Target, the S1 motif domain of small ribosomal subunit protein bS1 from Rickettsia typhi: GEFVDGTIFGRVKGGFTVDLSGVVAFLPGSQVDVRPIKDPTSIMNIKQPFKILSMDKKLGNIVVSRR

Starting design, an antibody Fv: VH: QVQLVQSGAEVKKPGASVKVSCKAFGYTDDIDLLHWVRQAPGQGLEWVGWIEPEAGFRNYAQKFQGRVTMTRDTSISTAYMELSRLRSDDTAVYYCARIITWPDEDDPDGYWGQGTMVTVSS VL: DIQMTQSPSSVSASVGDRVTIACRASQSISSDLNWYQQRPGKAPQLLIYAASSLQSGVPSRFSGSGSGTDFTLTINSLQPEDFATYYCQQYADVSLTFGGGTKLEIK

Predicted complex (target, then binder):
């Protein structure tokens, strides 16, 4: 449930990869905005806040939301 | 055509673990989230979690946190769901599925595996 | 978690009838809703995605409408193969949830 700053740096089918100060997190496409984004590249490479939805510290599995 | 083929039925005792596999057949550049959904006999559909097979990201339903592990082996296009500390109310058909969860749908997703019956009885 | 409430839980209808099935979300899900058909002994099959978009190969007698919290699946001119159980499913949250299902039976 914490907010952290991150930068979207890659796109995969289901969503985006986000750099959280050197740790890679996943942003599912459904969590980008409450409304569809017309141009996904418009939100890439921009420092912005993300909400952490789940974190598995043992495996480094982090899922975030931008909504 | 993409097909999802699951491993065969399993019978387990309470306290054991089960690992169900889901292999993708047919060509697709389209590696998306793989969901696991279960259905107890005579009951509705219950989402278990998803795995993003390219990078290995996962999200599990709260009910299964600590008991479920989803993994994959991309070299053989296969995903796995392991459920531990089984109890009788885990008896269900377990499906793997590609579920549409993003509106960028040039390639229709919506494929479900045939289901794997897991029976937990003493 | 976003809870999905389907109604009715079952409905009896005749071939040729028009049937509507409702699905309500506990909070707004925009149009992030799928509808599935499940025949006995079979895996669910996608009918409608994004609340109103018909999956390839699905007959036009099926339609979906709604946004926000209230959604409807409509089957016009019911056919014998339509007797099945129908589920809605939201994907607005990363944790998906299904409605409880609506069993459509022959009268």
């Amino acid at each position: 449930g914490e907010f952290v700053d991150g930068t979207i740096f890659g796109r995969v089918k289901g969503g985006f990869t986000v750099d959280l100060s050197g740790v890679v997190a996943f942003l599912p496409g459904s969590q980008v905005d409450v409304r569809p984004i017309k141009d996904p590249t418009s939100i890439m490479n921009i420092k912005q806040p993300f909400k952490i939805l789940s974190m598995d510290k043992k495996l480094g599995n982090i899922v975030v939301s931008r909504r | 055509q993409v097909q999802l083929v699951q491993s065969g039925a399993e019978v387990k005792k309470p306290g054991a673990s089960v690992k169900v596999s889901c292999k993708a057949f047919g060509y697709t550049d389209d590696i998306d989230l793989l969901h696991w959904v279960r259905q107890a006999p005579g009951q509705g559909l219950e989402w278990v979690g998803w795995i993003e097979p390219e990078a290995g990201f996962r999200n599990y339903a709260q009910k299964f946190q600590g008991r479920v592990t989803m993994t994959r082996d991309t070299s053989i296009s296969t995903a796995y769901m392991e459920l531990s500390r089984l109890r009788s109310d885990d008896t269900a058909v377990y499906y793997c599925a590609r579920i549409i969860t993003w509106p960028d749908e040039d390639d229709p997703d919506g494929y479900w595996g045939q289901g794997t019956m897991v029976t937990v009885s003493s | 978690d976003i809870q999905m409430t389907q109604s009715p839980s079952s409905v009896s209808a005749s071939v040729g009838d028009r049937v509507t099935i409702a699905c309500r979300a506990s909070q707004s899900i925009s149009s992030d809703l799928n509808w599935y058909q499940q025949r006995p002994g079979k895996a669910p099959q996608l009918l409608i995605y994004a609340a109103s978009s018909l999956q390839s190969g699905v007959p036009s007698r099926f339609s979906g409408s709604g946004s926000g919290t209230d959604f409807t699946l409509t089957i016009n001119s019911l056919q014998p193969e339509d007797f099945a159980t129908y589920y809605c499913q939201q994907y607005a949250d990363v944790s998906l949830t299904f409605g409880g299902g609506t069993k459509l039976e022959i009268k």

The site lay across a face of the target's β-strands and the adjoining loops. Heavy-chain residues are marked HC and light-chain residues LC, and any unmarked residue belongs to the target. Numbering runs sequentially along each chain and follows no antibody scheme. All structures and binding outcomes here were computed, and none was measured.

In the starting model, HC L33, HC W50, HC E52 and HC F57 gathered around target F26, with HC W50 also reaching P28 and V63. The target loop from V12 to G15 met HC D30, HC D32, HC E54 and HC W102. On the light-chain side, LC D32 formed a salt bridge with R67, the backbone of LC A92 hydrogen-bonded to Q31 and R67, and LC V94 rested against P28, Q31 and L53. Each mutation was made on the best design so far, called the working design, and compared with it.

Round 1 tried HC F57N in CDR-H2, which was predicted to be strongly deleterious. The phenylalanine had lain across target V24, A25 and F26, whereas with asparagine the complex could not be modelled with confidence. A small polar amide is probably a poor substitute for an aromatic ring on such a hydrophobic stretch of strand. The starting sequence remained the working design.

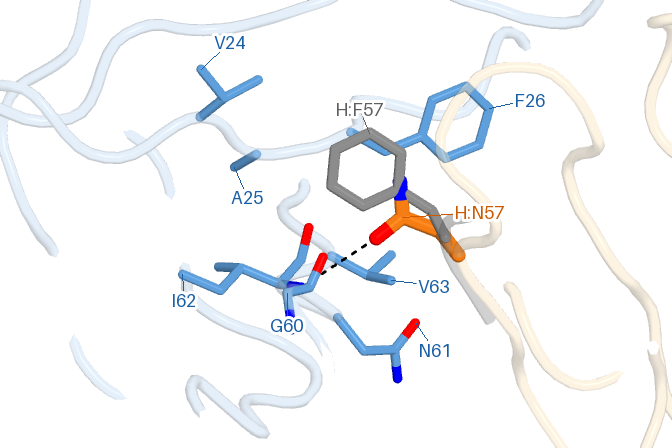
HC F57N beside target V24, A25, F26 and G60 to V63, with the old side chain in gray, the new one in orange and target residues in blue. The close-ups each come from a single predicted structure, whose polar contacts are dashed; the description keeps to bonds found in a majority of the models.

In round 2, HC I31A in CDR-H1 was predicted to be neutral. Isoleucine had only grazed target K13, and alanine stayed at the fringe of K13 and G14, while neighbouring HC D32 lost its packing against K13. The branched side chain seemed to add little to the interface. The mutation was not kept.

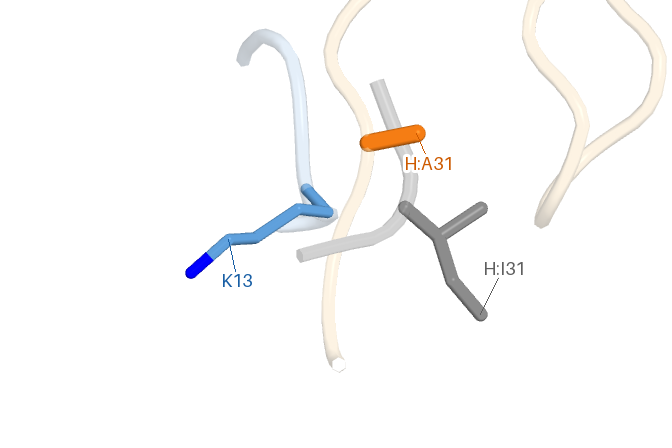
HC I31A near target K13, with the old binder superimposed on the new pose.

Round 3, LC A92R in CDR-L3, came out about level by the score. The hydrogen bonds to target Q31 and R67 survived, as they came from the backbone. The arginine packed against R67 but also brought like charges together, and HC W102 lost contact with F16. These gains and costs may have cancelled, and alanine stayed.

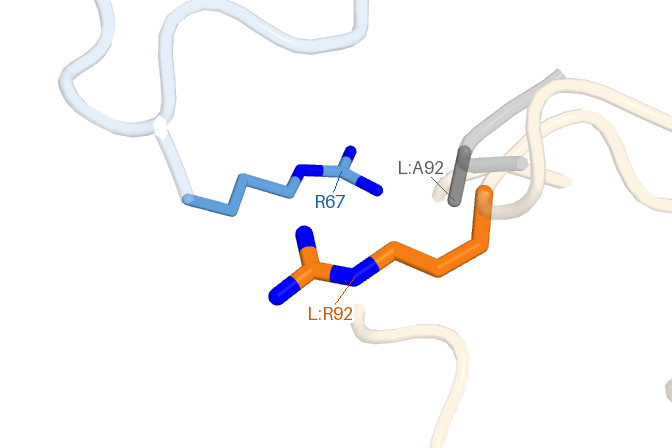
LC A92R alongside target R67.

HC E52Q in CDR-H2, the mutation of round 4, was predicted to improve binding. Glutamate had packed against target F26. Glutamine kept that contact and added a hydrogen bond to the backbone of K13. HC E54 also gained a hydrogen bond to the K13 backbone, although HC F57 slipped off V24. Glutamine has nearly the shape of glutamate, but it can donate a hydrogen bond to a backbone carbonyl and costs less to bury beside an aromatic ring. Either property could explain the gain. HC E52Q entered the working design.

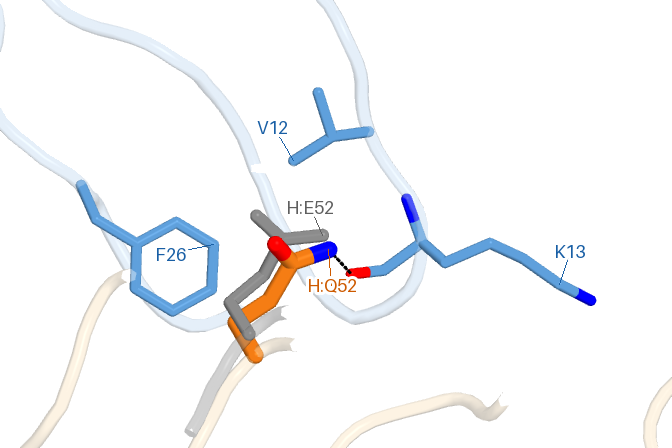
HC E52Q among target V12, K13 and F26.

Round 5 introduced HC N59V in CDR-H2, with no predicted change in binding to speak of. Asparagine had made only glancing contact with target S54. Valine packed against V63, a reasonable hydrophobic partner, but HC D32 no longer packed against K13. The new contact brought no net benefit, and the mutation was dropped.

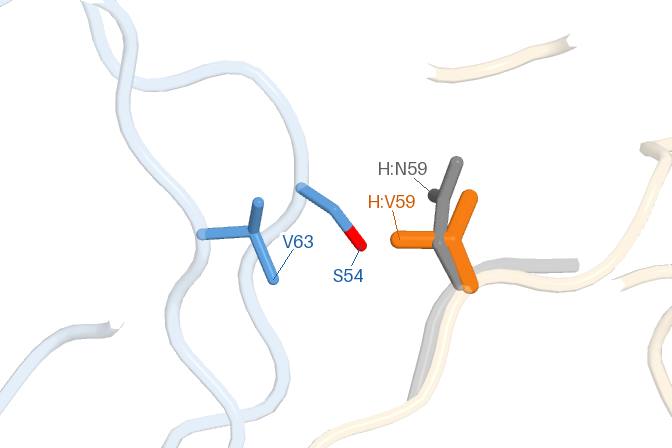
HC N59V with target S54 and V63.

For round 6, LC Y91G in CDR-L3 was predicted to be neutral. Tyrosine and glycine alike sat at the edge of contact with target S30 and R67. Since the whole ring could go at no evident cost, it probably supplied little direct interaction. The working design kept its tyrosine.

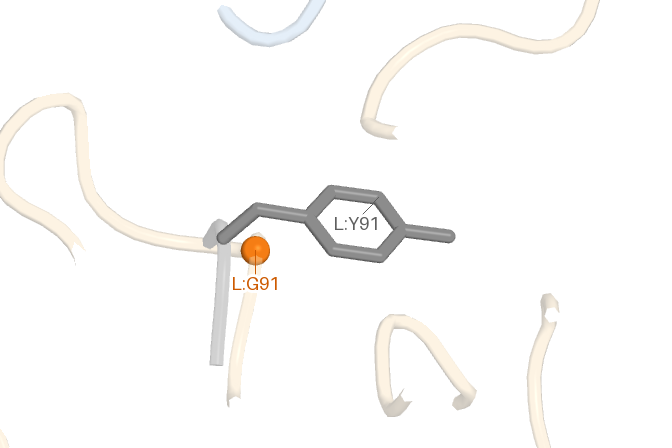
LC Y91G, with no target residue near enough to be drawn.

In round 7, LC V94H in CDR-L3 was neither superior nor inferior by the score. In the working design, valine lay against target Q31 and L53, and histidine retained only L53. The position apparently tolerated a more polar side chain that still reached the leucine, but the mutation was not adopted.

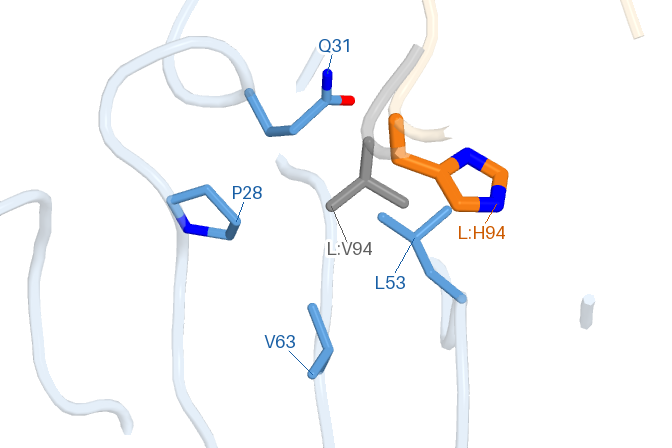
LC V94H facing target P28, Q31, L53 and V63.

Round 8 placed HC T101D in CDR-H3, and the predicted effect was neutral. Both threonine and aspartate merely brushed target S30, so the new charge found no clear partner. Farther along the loop, HC D104 came to rest on P36 without any overall advantage. Threonine was retained.

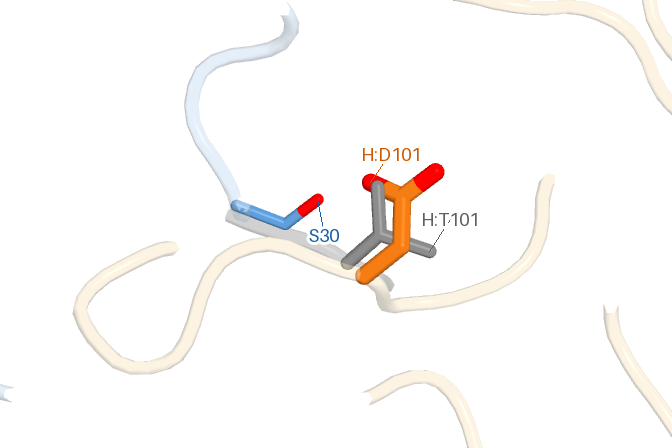
HC T101D near target S30.

LC V94F, tested in round 9, was predicted to impair binding. Phenylalanine packed against target P28 and gave up the contacts that valine had with Q31 and L53. A new contact between HC Q52 and V12 did not compensate. Histidine had kept L53 and been tolerated, which suggests that the trouble was this larger ring's failure to settle against the leucine. Valine stayed in place.

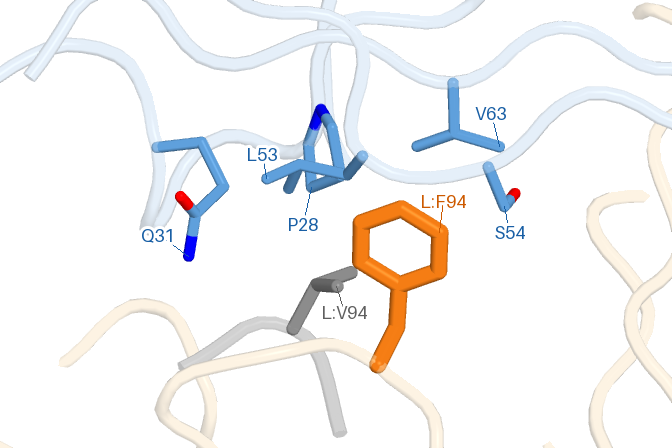
LC V94F facing target P28, Q31, L53, S54 and V63.

Round 10 tried HC A55L in CDR-H2, which was predicted to be beneficial. Alanine had made no consistent contact with the target, while leucine reached V12. The longer aliphatic side chain probably extended the hydrophobic interface by covering this loop valine, and no contact was lost elsewhere. The working design now carried HC E52Q + HC A55L.

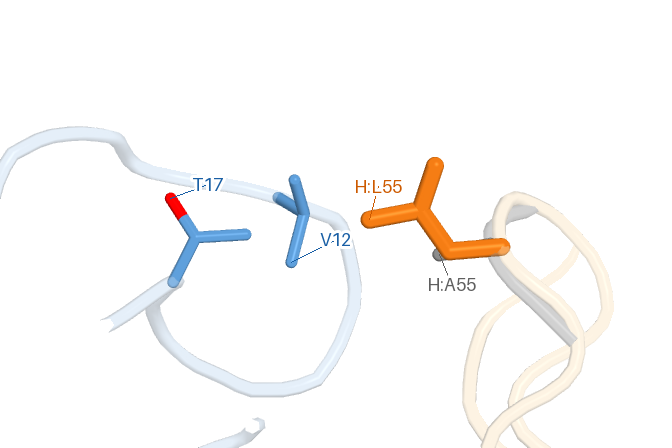
HC A55L beside target V12 and T17.

In round 11, HC T101Y was inferior by the score. Tyrosine engaged target S30 no more closely than threonine had, and adjacent HC W102 lost its packing against F16. As the small aspartate had been tolerated here, the bulky ring may have disturbed how CDR-H3 presented its tryptophan. The F16 contact had also vanished in round 3 without a net penalty, however, so its loss may not be the whole explanation. The mutation was discarded.

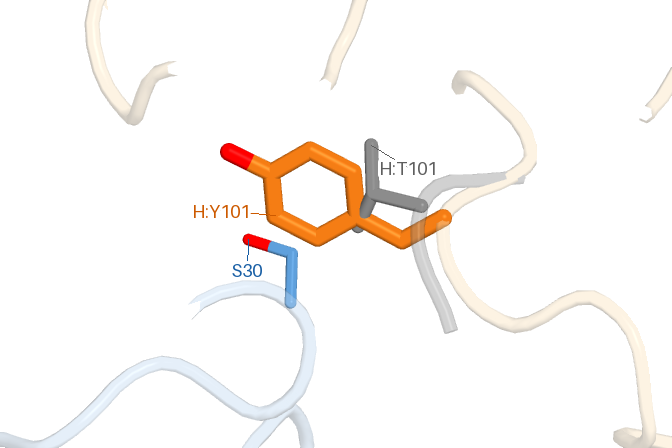
HC T101Y near target S30.

Round 12, LC Y91E, was predicted to be deleterious. Like tyrosine, glutamate only skirted target S30 and R67, and it formed no salt bridge with the arginine. Elsewhere, HC E54 gained packing against K13 and HC W102 lost it against G14. Glycine had been tolerated here, so the missing ring was an unlikely cause, and an unpaired carboxylate was a more plausible one. Tyrosine was kept.

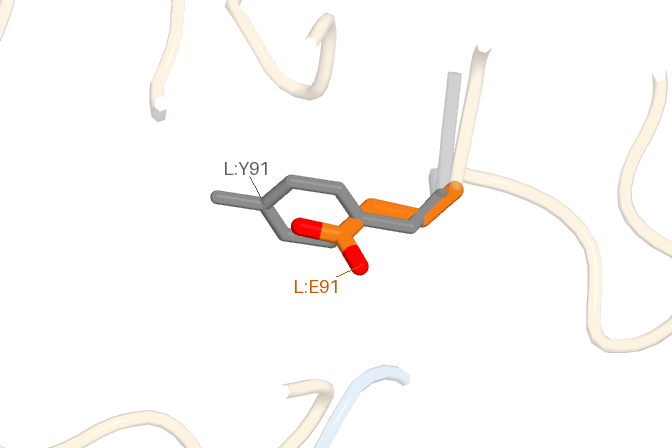
LC Y91E, with no target residue within drawing range.

HC P53M in CDR-H2, the mutation of round 13, was superior by the score. Neither proline nor methionine touched the target consistently, so the contacts did not explain the result. One possibility is that releasing proline's backbone constraint helped its neighbours, HC Q52, HC E54 and HC L55, to settle against V12 and K13. The working design became HC E52Q + HC P53M + HC A55L.

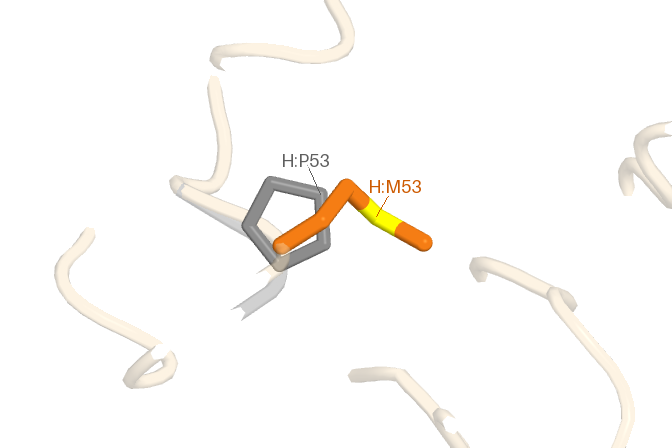
HC P53M, with no target residue close enough to appear.

Round 14 tested HC R58T in CDR-H2 and left predicted binding essentially unchanged. The backbone hydrogen bond to target N61 persisted, and threonine added a side-chain hydrogen bond to the same residue. Such a bond may gain little when it simply replaces bonds to water. Arginine remained in the working design.

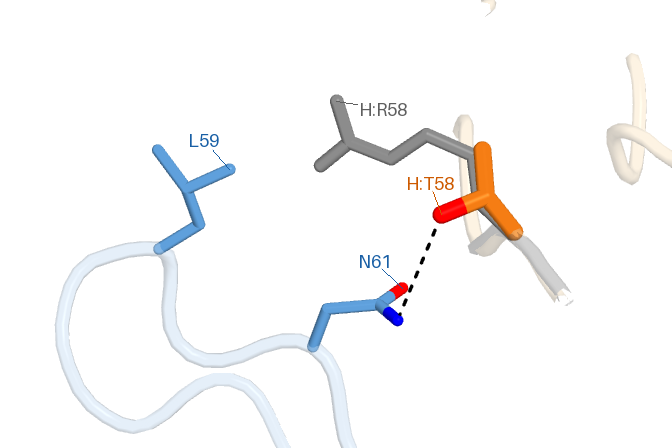
HC R58T next to target L59 and N61.

In round 15, HC D29E in CDR-H1 was predicted to be neutral. By this stage the backbone of HC D29 was hydrogen-bonded to target K13, and glutamate preserved that bond. With the charge unchanged and the contact made by the main chain, an extra methylene presumably had little to alter. The mutation was not carried forward.

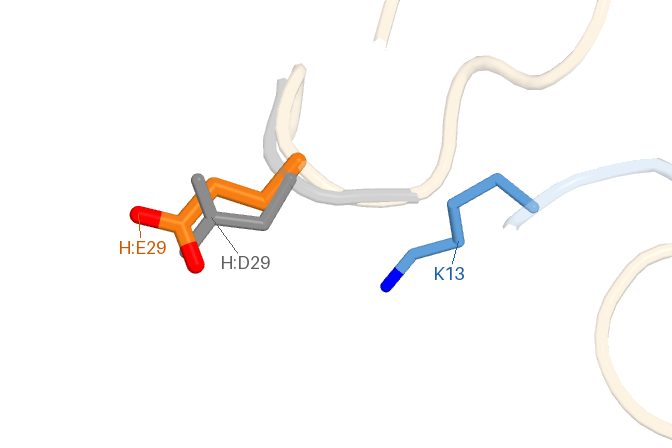
HC D29E near target K13.

Round 16 introduced HC I31F, which was predicted to impair binding. Phenylalanine stayed as marginal to target K13 as isoleucine had been. HC D32 gained a hydrogen bond to the backbone of G14, but HC D29 lost its backbone bond to K13. Given that alanine had been tolerated, the added bulk may have shifted CDR-H1 without offering useful packing of its own. Isoleucine was retained.

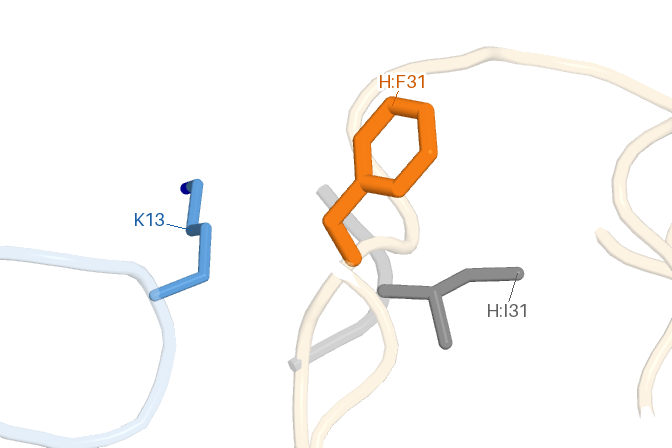
HC I31F near target K13.

The best design overall was HC E52Q + HC P53M + HC A55L: VH: QVQLVQSGAEVKKPGASVKVSCKAFGYTDDIDLLHWVRQAPGQGLEWVGWIQMELGFRNYAQKFQGRVTMTRDTSISTAYMELSRLRSDDTAVYYCARIITWPDEDDPDGYWGQGTMVTVSS VL: DIQMTQSPSSVSASVGDRVTIACRASQSISSDLNWYQQRPGKAPQLLIYAASSLQSGVPSRFSGSGSGTDFTLTINSLQPEDFATYYCQQYADVSLTFGGGTKLEIK

It was far superior to the starting design by the score, and its interface was predicted with moderate confidence. All of the retained mutations lay in CDR-H2.

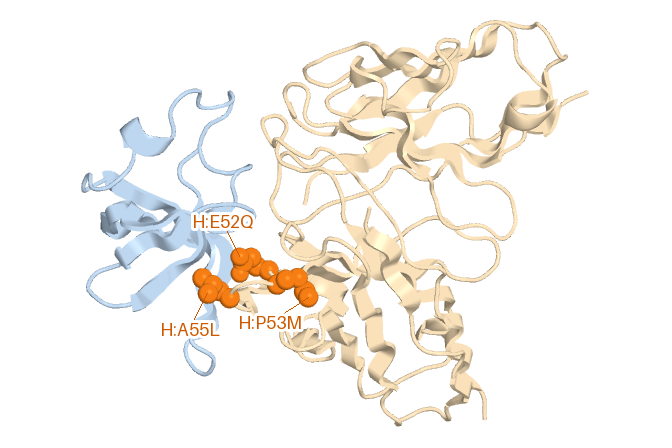
The whole final complex, with the target in pale blue, the binder in pale orange and the side chains of HC E52Q + HC P53M + HC A55L as orange spheres.

Against this target, the predictions favored a binder that covered the hydrophobic strand surface around F26 and also gripped the loop at V12 and K13. The strand surface was served by an aromatic HC F57 over V24, A25 and F26, supported by HC W50 and HC L33, neither of which was varied. The loop favored a neutral hydrogen-bond donor at HC 52 for the K13 backbone and an aliphatic side chain at HC 55 long enough to reach V12. Methionine was preferred to proline at HC 53, for reasons that remained uncertain. Around this core, HC W102 lay over G14, G15 and G29, and LC D32 paired with R67, though neither was tested by mutation. LC 94 suited a compact side chain that stayed against L53.

The predictions disfavored a small polar residue at HC 57 most strongly. They also went against large aromatic rings at HC 31, HC 101 and LC 94, and against an acid without a partner at LC 91. Where the binder made its hydrogen bonds through the backbone, at HC 29, HC 58 and LC 92, the side-chain replacements tried offered no predicted gain.